Tuning a minibinder against a GGDEF domain-containing protein

A methionine, with its long, flexible, sulfur-bearing side chain, sits in a short helix near the end of a GGDEF domain-containing protein from Microbacterium. It and its neighbours formed the site for a 93-residue minibinder.

The target sequence, possibly one domain of the full protein: MPRTPSAPRPDPRVAVLGDPLPCLRELRAHPEAESFADVAEVCGGHSGAVVGVDATAAHTRAELRVQLRLLGDLGEELCRRLPRLEHLIVLVHRIALDAEEVRRECDTAARRIHTRLEQAGGRSVIVTAVLTDGCDDYARLAERVLARSRQAESLDAGVALMWREIAHTPIGMVAANDYL

The starting binder: HKPVKDLTPEERRKRLVIVLKPFKGLVEQAIKLGDDPQEVMKHIKYNFDKIREALPEETSGEKYKEIGKLVDKPSLESLKKIIEILDEILAEN

Predicted structure:
């Protein structure tokens, strides 16, 4: 739904969309976030997009790859709708597939999506996937995501991380190897 | 990114500034979000050591040695001091 302006204010930092994962509850309530029910409604000066992915229905790697390919299509549409987009952050909900297999698939997809957005539209978008296994601190997850979206320099093209790796460490510290 | 070995000394100095700015930002984030210094300093040390290994001549000065000592003393005070030293380094460049 379009926002009805009552006064001029800058758009919030991130647009939140995709599957309505419970771990996104705190981010959806955050003043720096704006939720959209559908990509068709997304508009504004948001510099980050946060997409929930419910992968619990994916029982094979092939099924997971289908979801991840659709994420590439979504990324292109987000670039068209958000001219200032610099970060795509994907939160992946726990699934039956082995966590390391999912992480590898998400890591590959994150790098592939980054390249796709650059080739298709000349957009340099940092793509970060987070597997939310074991996350019971939704407020801290929200702050990790927002802090990631504030990084101004593109130091890493795409990465997938586990919640346990970023629960007590900035995302950029875990992923910093990609820029050195 | 061109490999560091292919950079001129001037390009190495510019690369150092490009790398130190986001590194400082990450230390600031750790403080802001209340990360446990015992845990986060391990990552800060790792990343700082990588920067020094990549640019050893450019990071041989006393301020970098002081940061090296601080990453071995995990505490909120050490984190804050690292930011102060990084600010001094960046102001000189």
């Amino acid at each position: 739904m379009p926002r009805t302006p009552s006064a001029p204010r800058p758009d919030p930092r991130v647009a939140v969309l995709g599957d309505p994962l419970p771990c996104l509850r705190e981010l959806r309530a955050h003043p720096e976030a704006e939720s959209f029910a559908d990509v068709a409604e997304v508009c504004g000066g948001h510099s980050g997009a946060v997409v929930g992915v419910d992968a619990t229905a994916a029982h094979t790697r092939a099924e997971l790859r289908v979801q991840l390919r659709l994420l590439g299509d979504l990324g292109e549409e987000l670039c068209r709708r958000l001219p200032r987009l610099e970060h795509l952050i994907v939160l992946v909900h726990r699934i039956a597939l082995d966590a390391e297999e999912v992480r590898r698939e998400c890591d590959t997809a994150a790098r592939r999506i980054h390249t796709r957005l650059e080739q298709a539209g000349g957009r340099s978008v940092i793509v970060t996937a987070v597997l939310t296994d074991g996350c019971d601190d939704y407020a801290r997850l929200a702050e990790r995501v927002l802090a990631r979206s504030r990084q101004a320099e593109s130091l890493d093209a795409g990465v997938a991380l586990m919640w346990r790796e970023i629960a007590h460490t900035p995302i950029g510290m875990v992923a910093a190897n990609d820029y050195l | 990114h061109k490999p560091v070995k292919d950079l001129t000394p001037e390009e190495r100095r510019k690369r150092l500034v490009i790398v130190l700015k986001p590194f400082k930002g990450l230390v600031e984030q750790a403080i802001k979000l209340g990360d446990d210094p015992q845990e986060v300093m391990k990552h800060i040390k790792y990343n700082f050591d990588k920067i020094r290994e990549a640019l050893p001549e450019e990071t041989s000065g006393e301020k970098y040695k002081e940061i090296g000592k601080l990453v071995d003393k995990p505490s909120l005070e050490s984190l804050k001091k690292i930011i102060e030293i990084l600010d001094e380094i960046l102001a000189e460049n």

Every structure and every effect on binding described here came from a prediction model, and none was measured. Residues numbered above 100 belong to the target, and the rest to the binder.

At the start, the binder's F23, L26, H43, I44 and N47 gathered around that methionine, M173. On one side, V19 lay against the target's Y179. On the other, D35 formed salt bridges with R140 and R144. Each round mutated the best design so far and was compared with it.

The first round tried L26E, and computed binding went down. In the binder's first helix, leucine had rested against G172 and M173. Glutamate kept those neighbours and added P170, but none can balance its charge, which probably made it costly to bury.

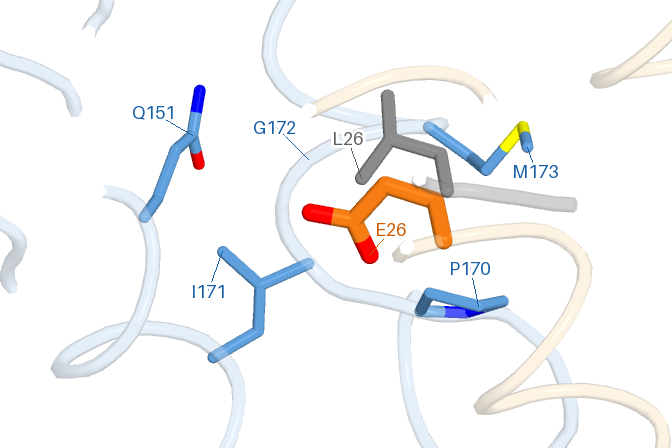
L26E near the target's P170, G172 and M173, with the old side chain gray, the new one orange and target residues blue. Here and below, any dashes link polar atoms that lie close in one sampled model; only those that persist from model to model count as bonds in the text.

D35Q was predicted to be harmful. The loop aspartate had paired with R140 and R144 and touched H168, whereas neutral glutamine only grazed R140. The binder also shifted, bringing R15 to Y179 and drawing L26 away from G172 and M173. Losing the charge pairing is a plausible cause.

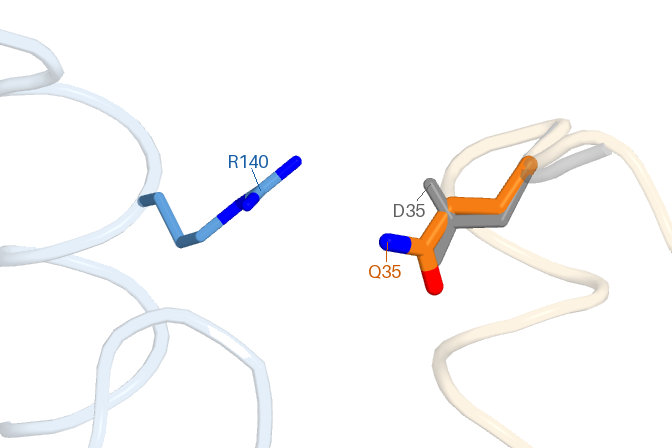
D35Q beside the target's R140, with the old binder laid onto the new pose.

With A30K, computed binding fell sharply. This first-helix alanine had sat against P170, and with lysine the model could not place the binder reliably. A long, charged side chain probably had no room there.

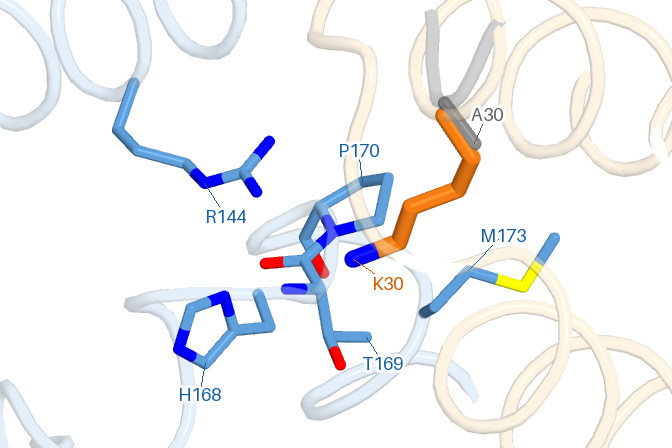
A30K near the target's T169, P170 and M173, with the variant laid onto the earlier pose.

D35M/V40Y came out behind in the prediction. Methionine gave up the aspartate's salt bridges and scarcely reached R140. In the second helix, V40 had touched T169, but tyrosine found no lasting partner. The binder shifted, and either mutation could have been responsible for the decline.

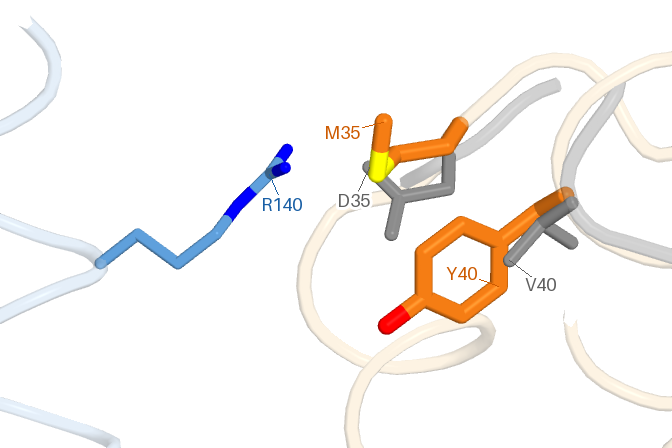
D35M/V40Y with the target's R140, the old binder laid onto the new pose.

L33D/V40T left computed binding about the same, and was not kept. The first helix's L33 had leaned on E143 and R144, while aspartate formed a salt bridge with R140. Threonine lost the valine's contact with T169, and the binder shifted again. The new charge pair may have offset the lost packing.

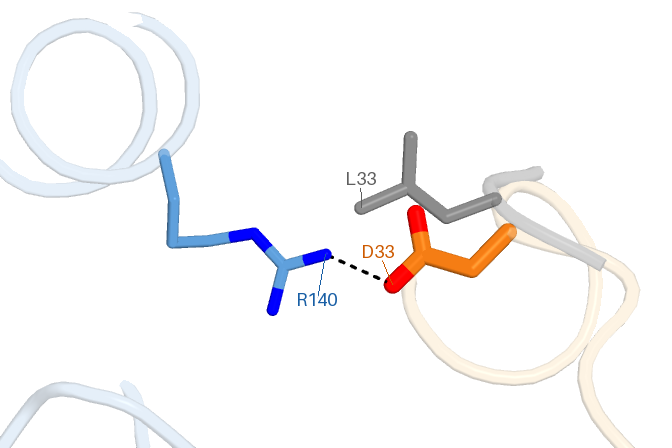
L33D and the target's R140, with the old binder laid onto the new pose.

I18V/V27K was expected to be a much weaker binder. Both first-helix residues had been marginal contacts, I18 with E153 and V27 with M173, yet the variant had no trustworthy pose. Lysine near the greasy methionine is a reasonable suspect, though neither mutation was tested alone.

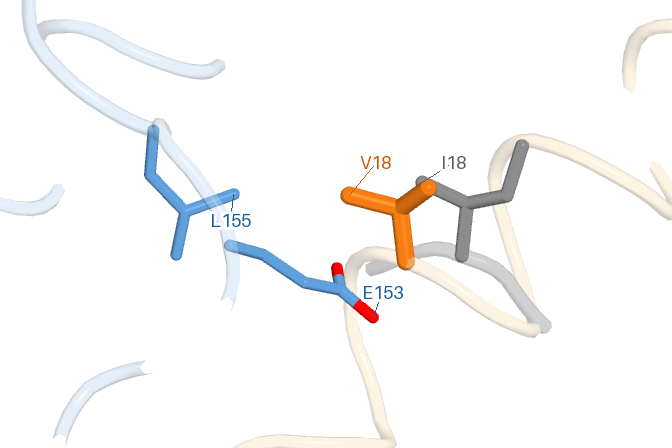
I18V near the target's E153 and L155, with the variant laid onto the earlier pose.

N47T raised computed binding greatly and became the best design so far. In the second helix, asparagine had touched M173 and hydrogen-bonded to its backbone, and threonine kept only the packing. The binder moved: R15 gained a hydrogen bond to the backbone of Y179 and I18 met L155, while V19 left Y179 and L26 left G172 and M173. The compact threonine may suit this arrangement, but similar shifts had occurred without any benefit, so the contacts do not fully explain the gain.

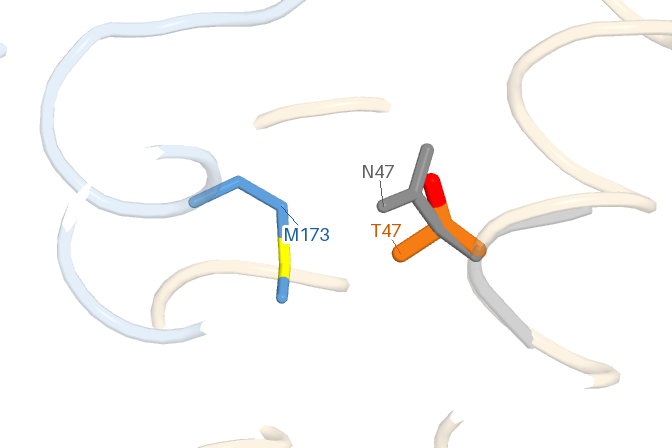
N47T at the target's M173, with the old binder laid onto the new pose.

A54S, made on the N47T design, was predicted to be harmful. Both alanine and serine touched L180 from the second helix. Elsewhere, Q29 lost P170 while R15 gained contact with L155, but these changes offer no clear explanation.

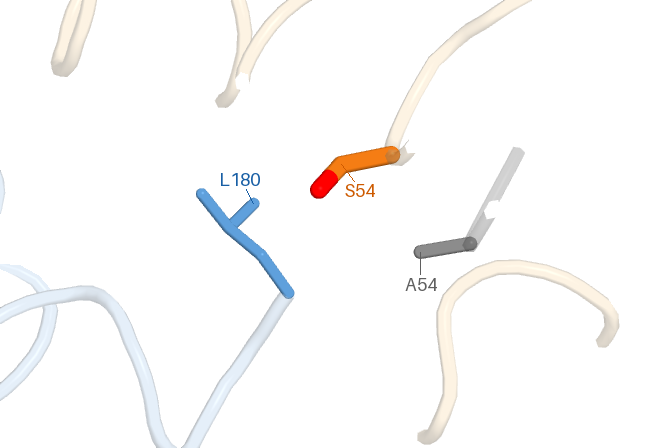
A54S next to the target's L180.

F23Y/L33F came out behind as well. Tyrosine touched M173 just as the first helix's F23 had, while phenylalanine at 33 kept E143 and exchanged R140 for R144. The binder shifted, separating I18 from L155 and P22 from G172 and M173. The extra bulk of either residue may have unseated it.

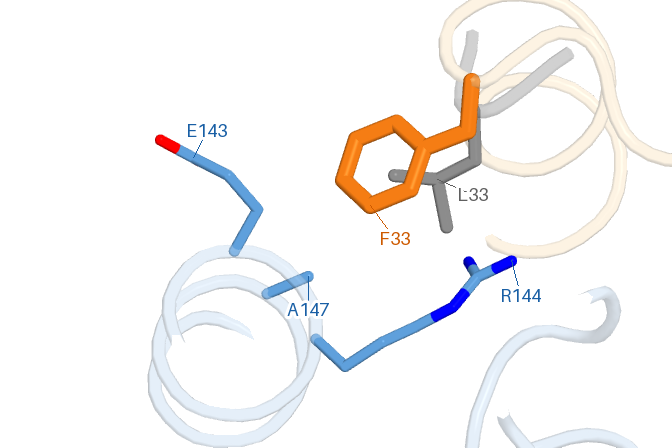
L33F by the target's E143, R144 and A147, with the old binder laid onto the new pose.

Computed binding also went down with P22L. The first-helix proline had lain against G172 and M173, and leucine kept both and reached Q151. Farther along, Q29 traded P170 for R144. The added reach brought no predicted benefit in this design, for reasons the contacts leave unclear.

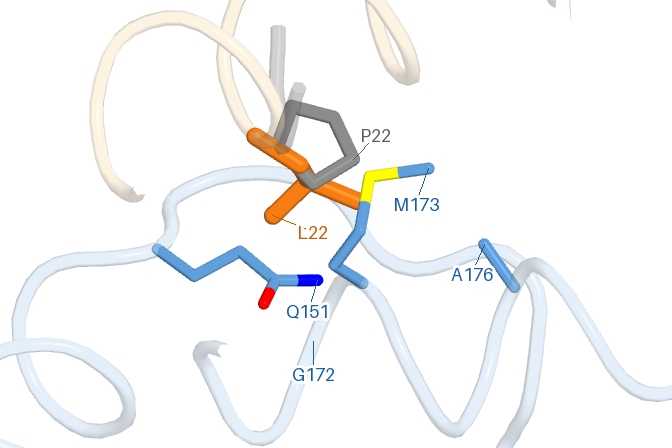
P22L among the target's Q151, G172, M173 and A176.

L26A was predicted to be very harmful. In the pose adopted since N47T, leucine rested on P170, and alanine touched both P170 and M173. Having more neighbours need not mean a better fit, and a lone methyl group probably left the space underfilled.

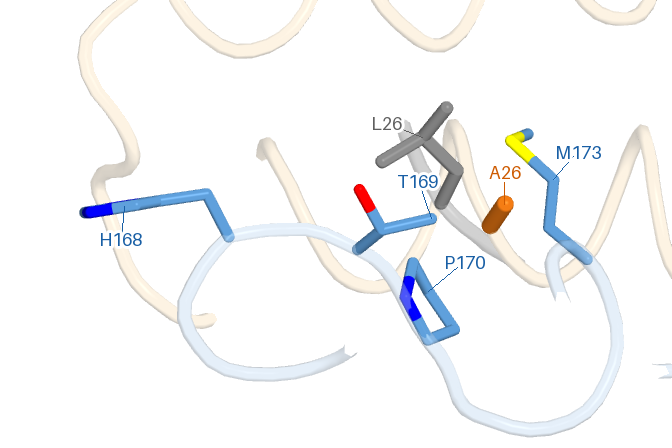
L26A near the target's T169, P170 and M173.

V19Y came out far behind in the prediction. Valine had tucked against L180 from the first helix, but tyrosine met L155 instead. The binder moved, and both H1 and R15 lost Y179, including the backbone hydrogen bond. The ring was probably too large for the valine's place.

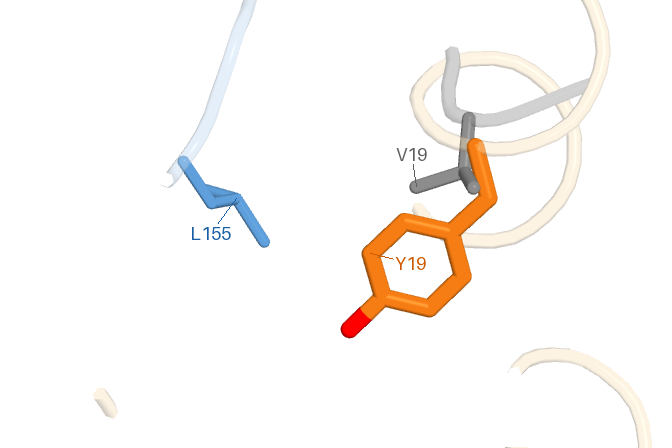
V19Y and the target's L155, with the old binder laid onto the new pose.

L26M was expected to be a stronger binder, and it joined N47T in the best design so far. Methionine kept the leucine's contact with P170 and extended to T169. A long, flexible, nonpolar chain seems to fill this spot, where alanine offered too little and glutamate brought a charge.

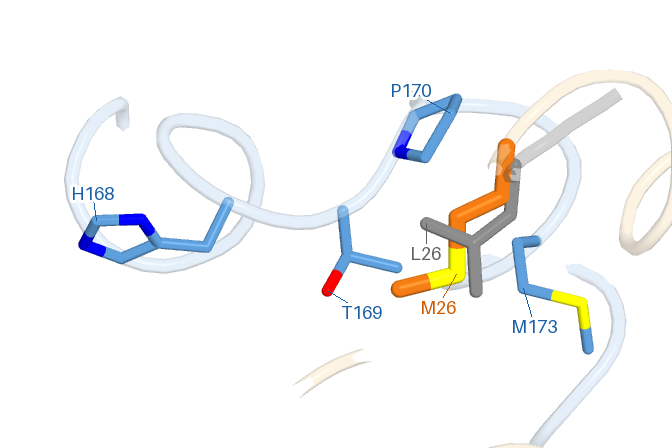
L26M by the target's T169, P170 and M173.

With R15W/L33Y, computed binding dropped steeply. Tryptophan still touched L155 but lacked the arginine's hydrogen bond to the Y179 backbone. Farther along the first helix, tyrosine kept E143 and lost R140, and the neighbouring K32 stopped packing against E143. Both ends of the interface lost contacts, so the blame cannot be assigned to one mutation.

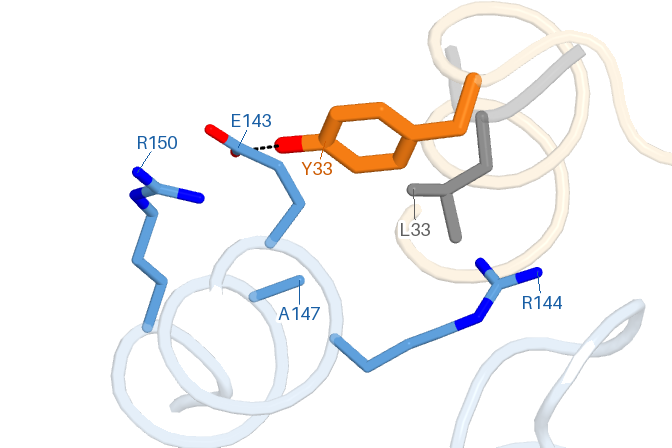
L33Y near the target's E143, R144 and R150, with the old binder laid onto the new pose.

M26N/A54S was predicted to be harmful. Asparagine left the methionine's place on T169 and P170, touching G172 and M173 and hydrogen-bonding to Q151. Serine lost steady contact with L180, and as the binder shifted, R15's hydrogen bond to Y179 broke. This fits a preference for nonpolar bulk at 26, though the serine may have contributed.

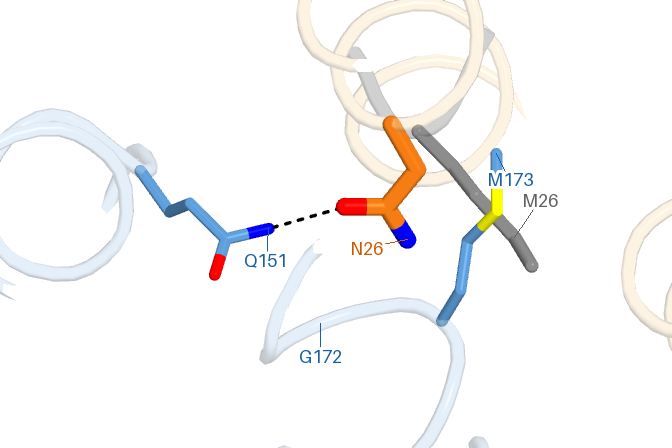
M26N with the target's Q151, G172 and M173, the old binder laid onto the new pose.

P22L/A54S came out ahead in the prediction and was carried forward. Leucine again added Q151 to the proline's contacts with G172 and M173, serine stayed on L180 as alanine had, and F23 lost M173. Each mutation alone had lowered computed binding before L26M was present. They may depend on each other or on the methionine at 26, and the contacts do not settle which.

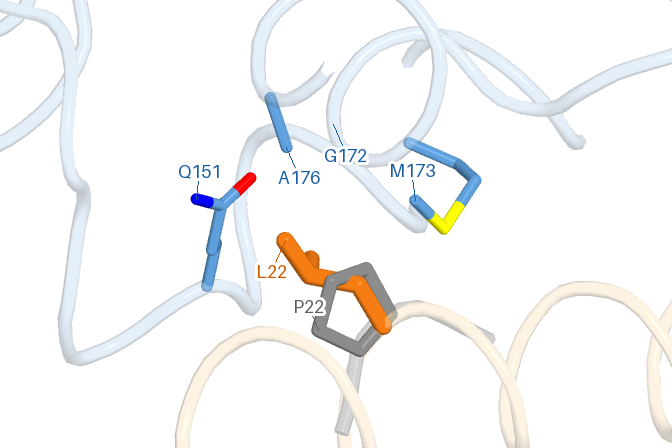
P22L beside the target's Q151, G172, M173 and A176.

K32N was predicted to be harmless but no improvement, and was left out. The first-helix lysine had packed against E143 and formed a salt bridge with it, while lying close to the positive R150. Asparagine made no lasting contact with the target, so an attraction and a repulsion may have been removed together.

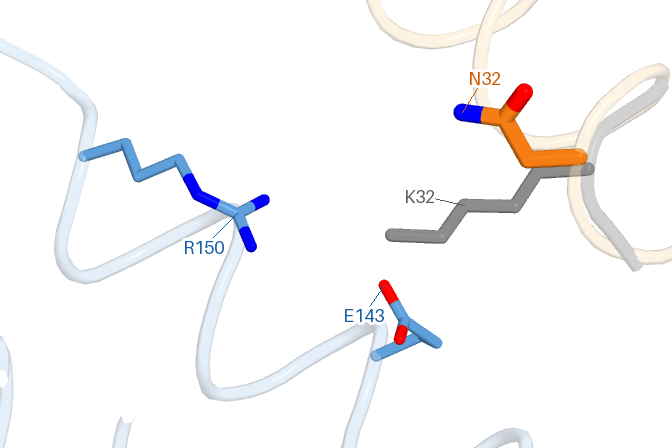
K32N near the target's E143 and R150.

The best design overall carried P22L/L26M/N47T/A54S. Its interface was confidently modelled, and its predicted binding was far better than that of the starting binder.

Its sequence: HKPVKDLTPEERRKRLVIVLKLFKGMVEQAIKLGDDPQEVMKHIKYTFDKIRESLPEETSGEKYKEIGKLVDKPSLESLKKIIEILDEILAEN

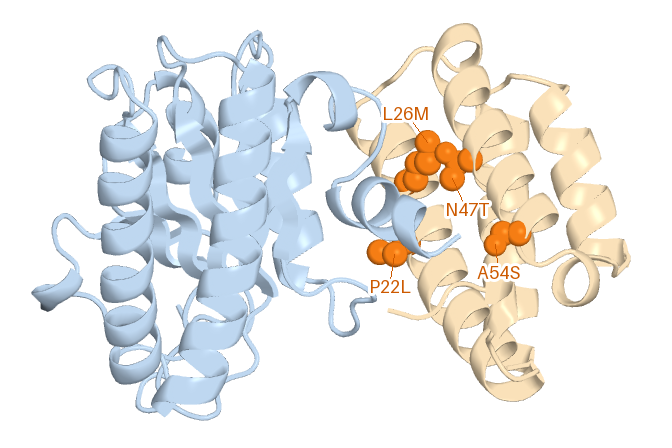
The final complex, with the target pale blue, the binder pale orange and side chains that differ from the start as orange spheres.

The predictions favor a binder that covers the target's stretch from T169 to M173 with well-fitted, largely nonpolar side chains. That means methionine at 26 against T169 and P170, threonine rather than asparagine at 47 against M173, and a small residue at 30. Leucine at 22 and serine at 54 were favored only together, with M26 present. At one end of the site, the modelled interface relies on R15 reaching the Y179 backbone, I18 on L155 and a compact V19 on L180. At the other, it favors an acidic residue at 35 facing R140, while the salt bridge from K32 appears dispensable.

The predictions argue against a charged or very small residue at 26, lysine at 30, tyrosine at 19 and removing the charge at 35. Asparagine at 26, lysine at 27, tryptophan at 15 and aromatic rings at 33 also deserve caution, although each was seen only alongside another mutation.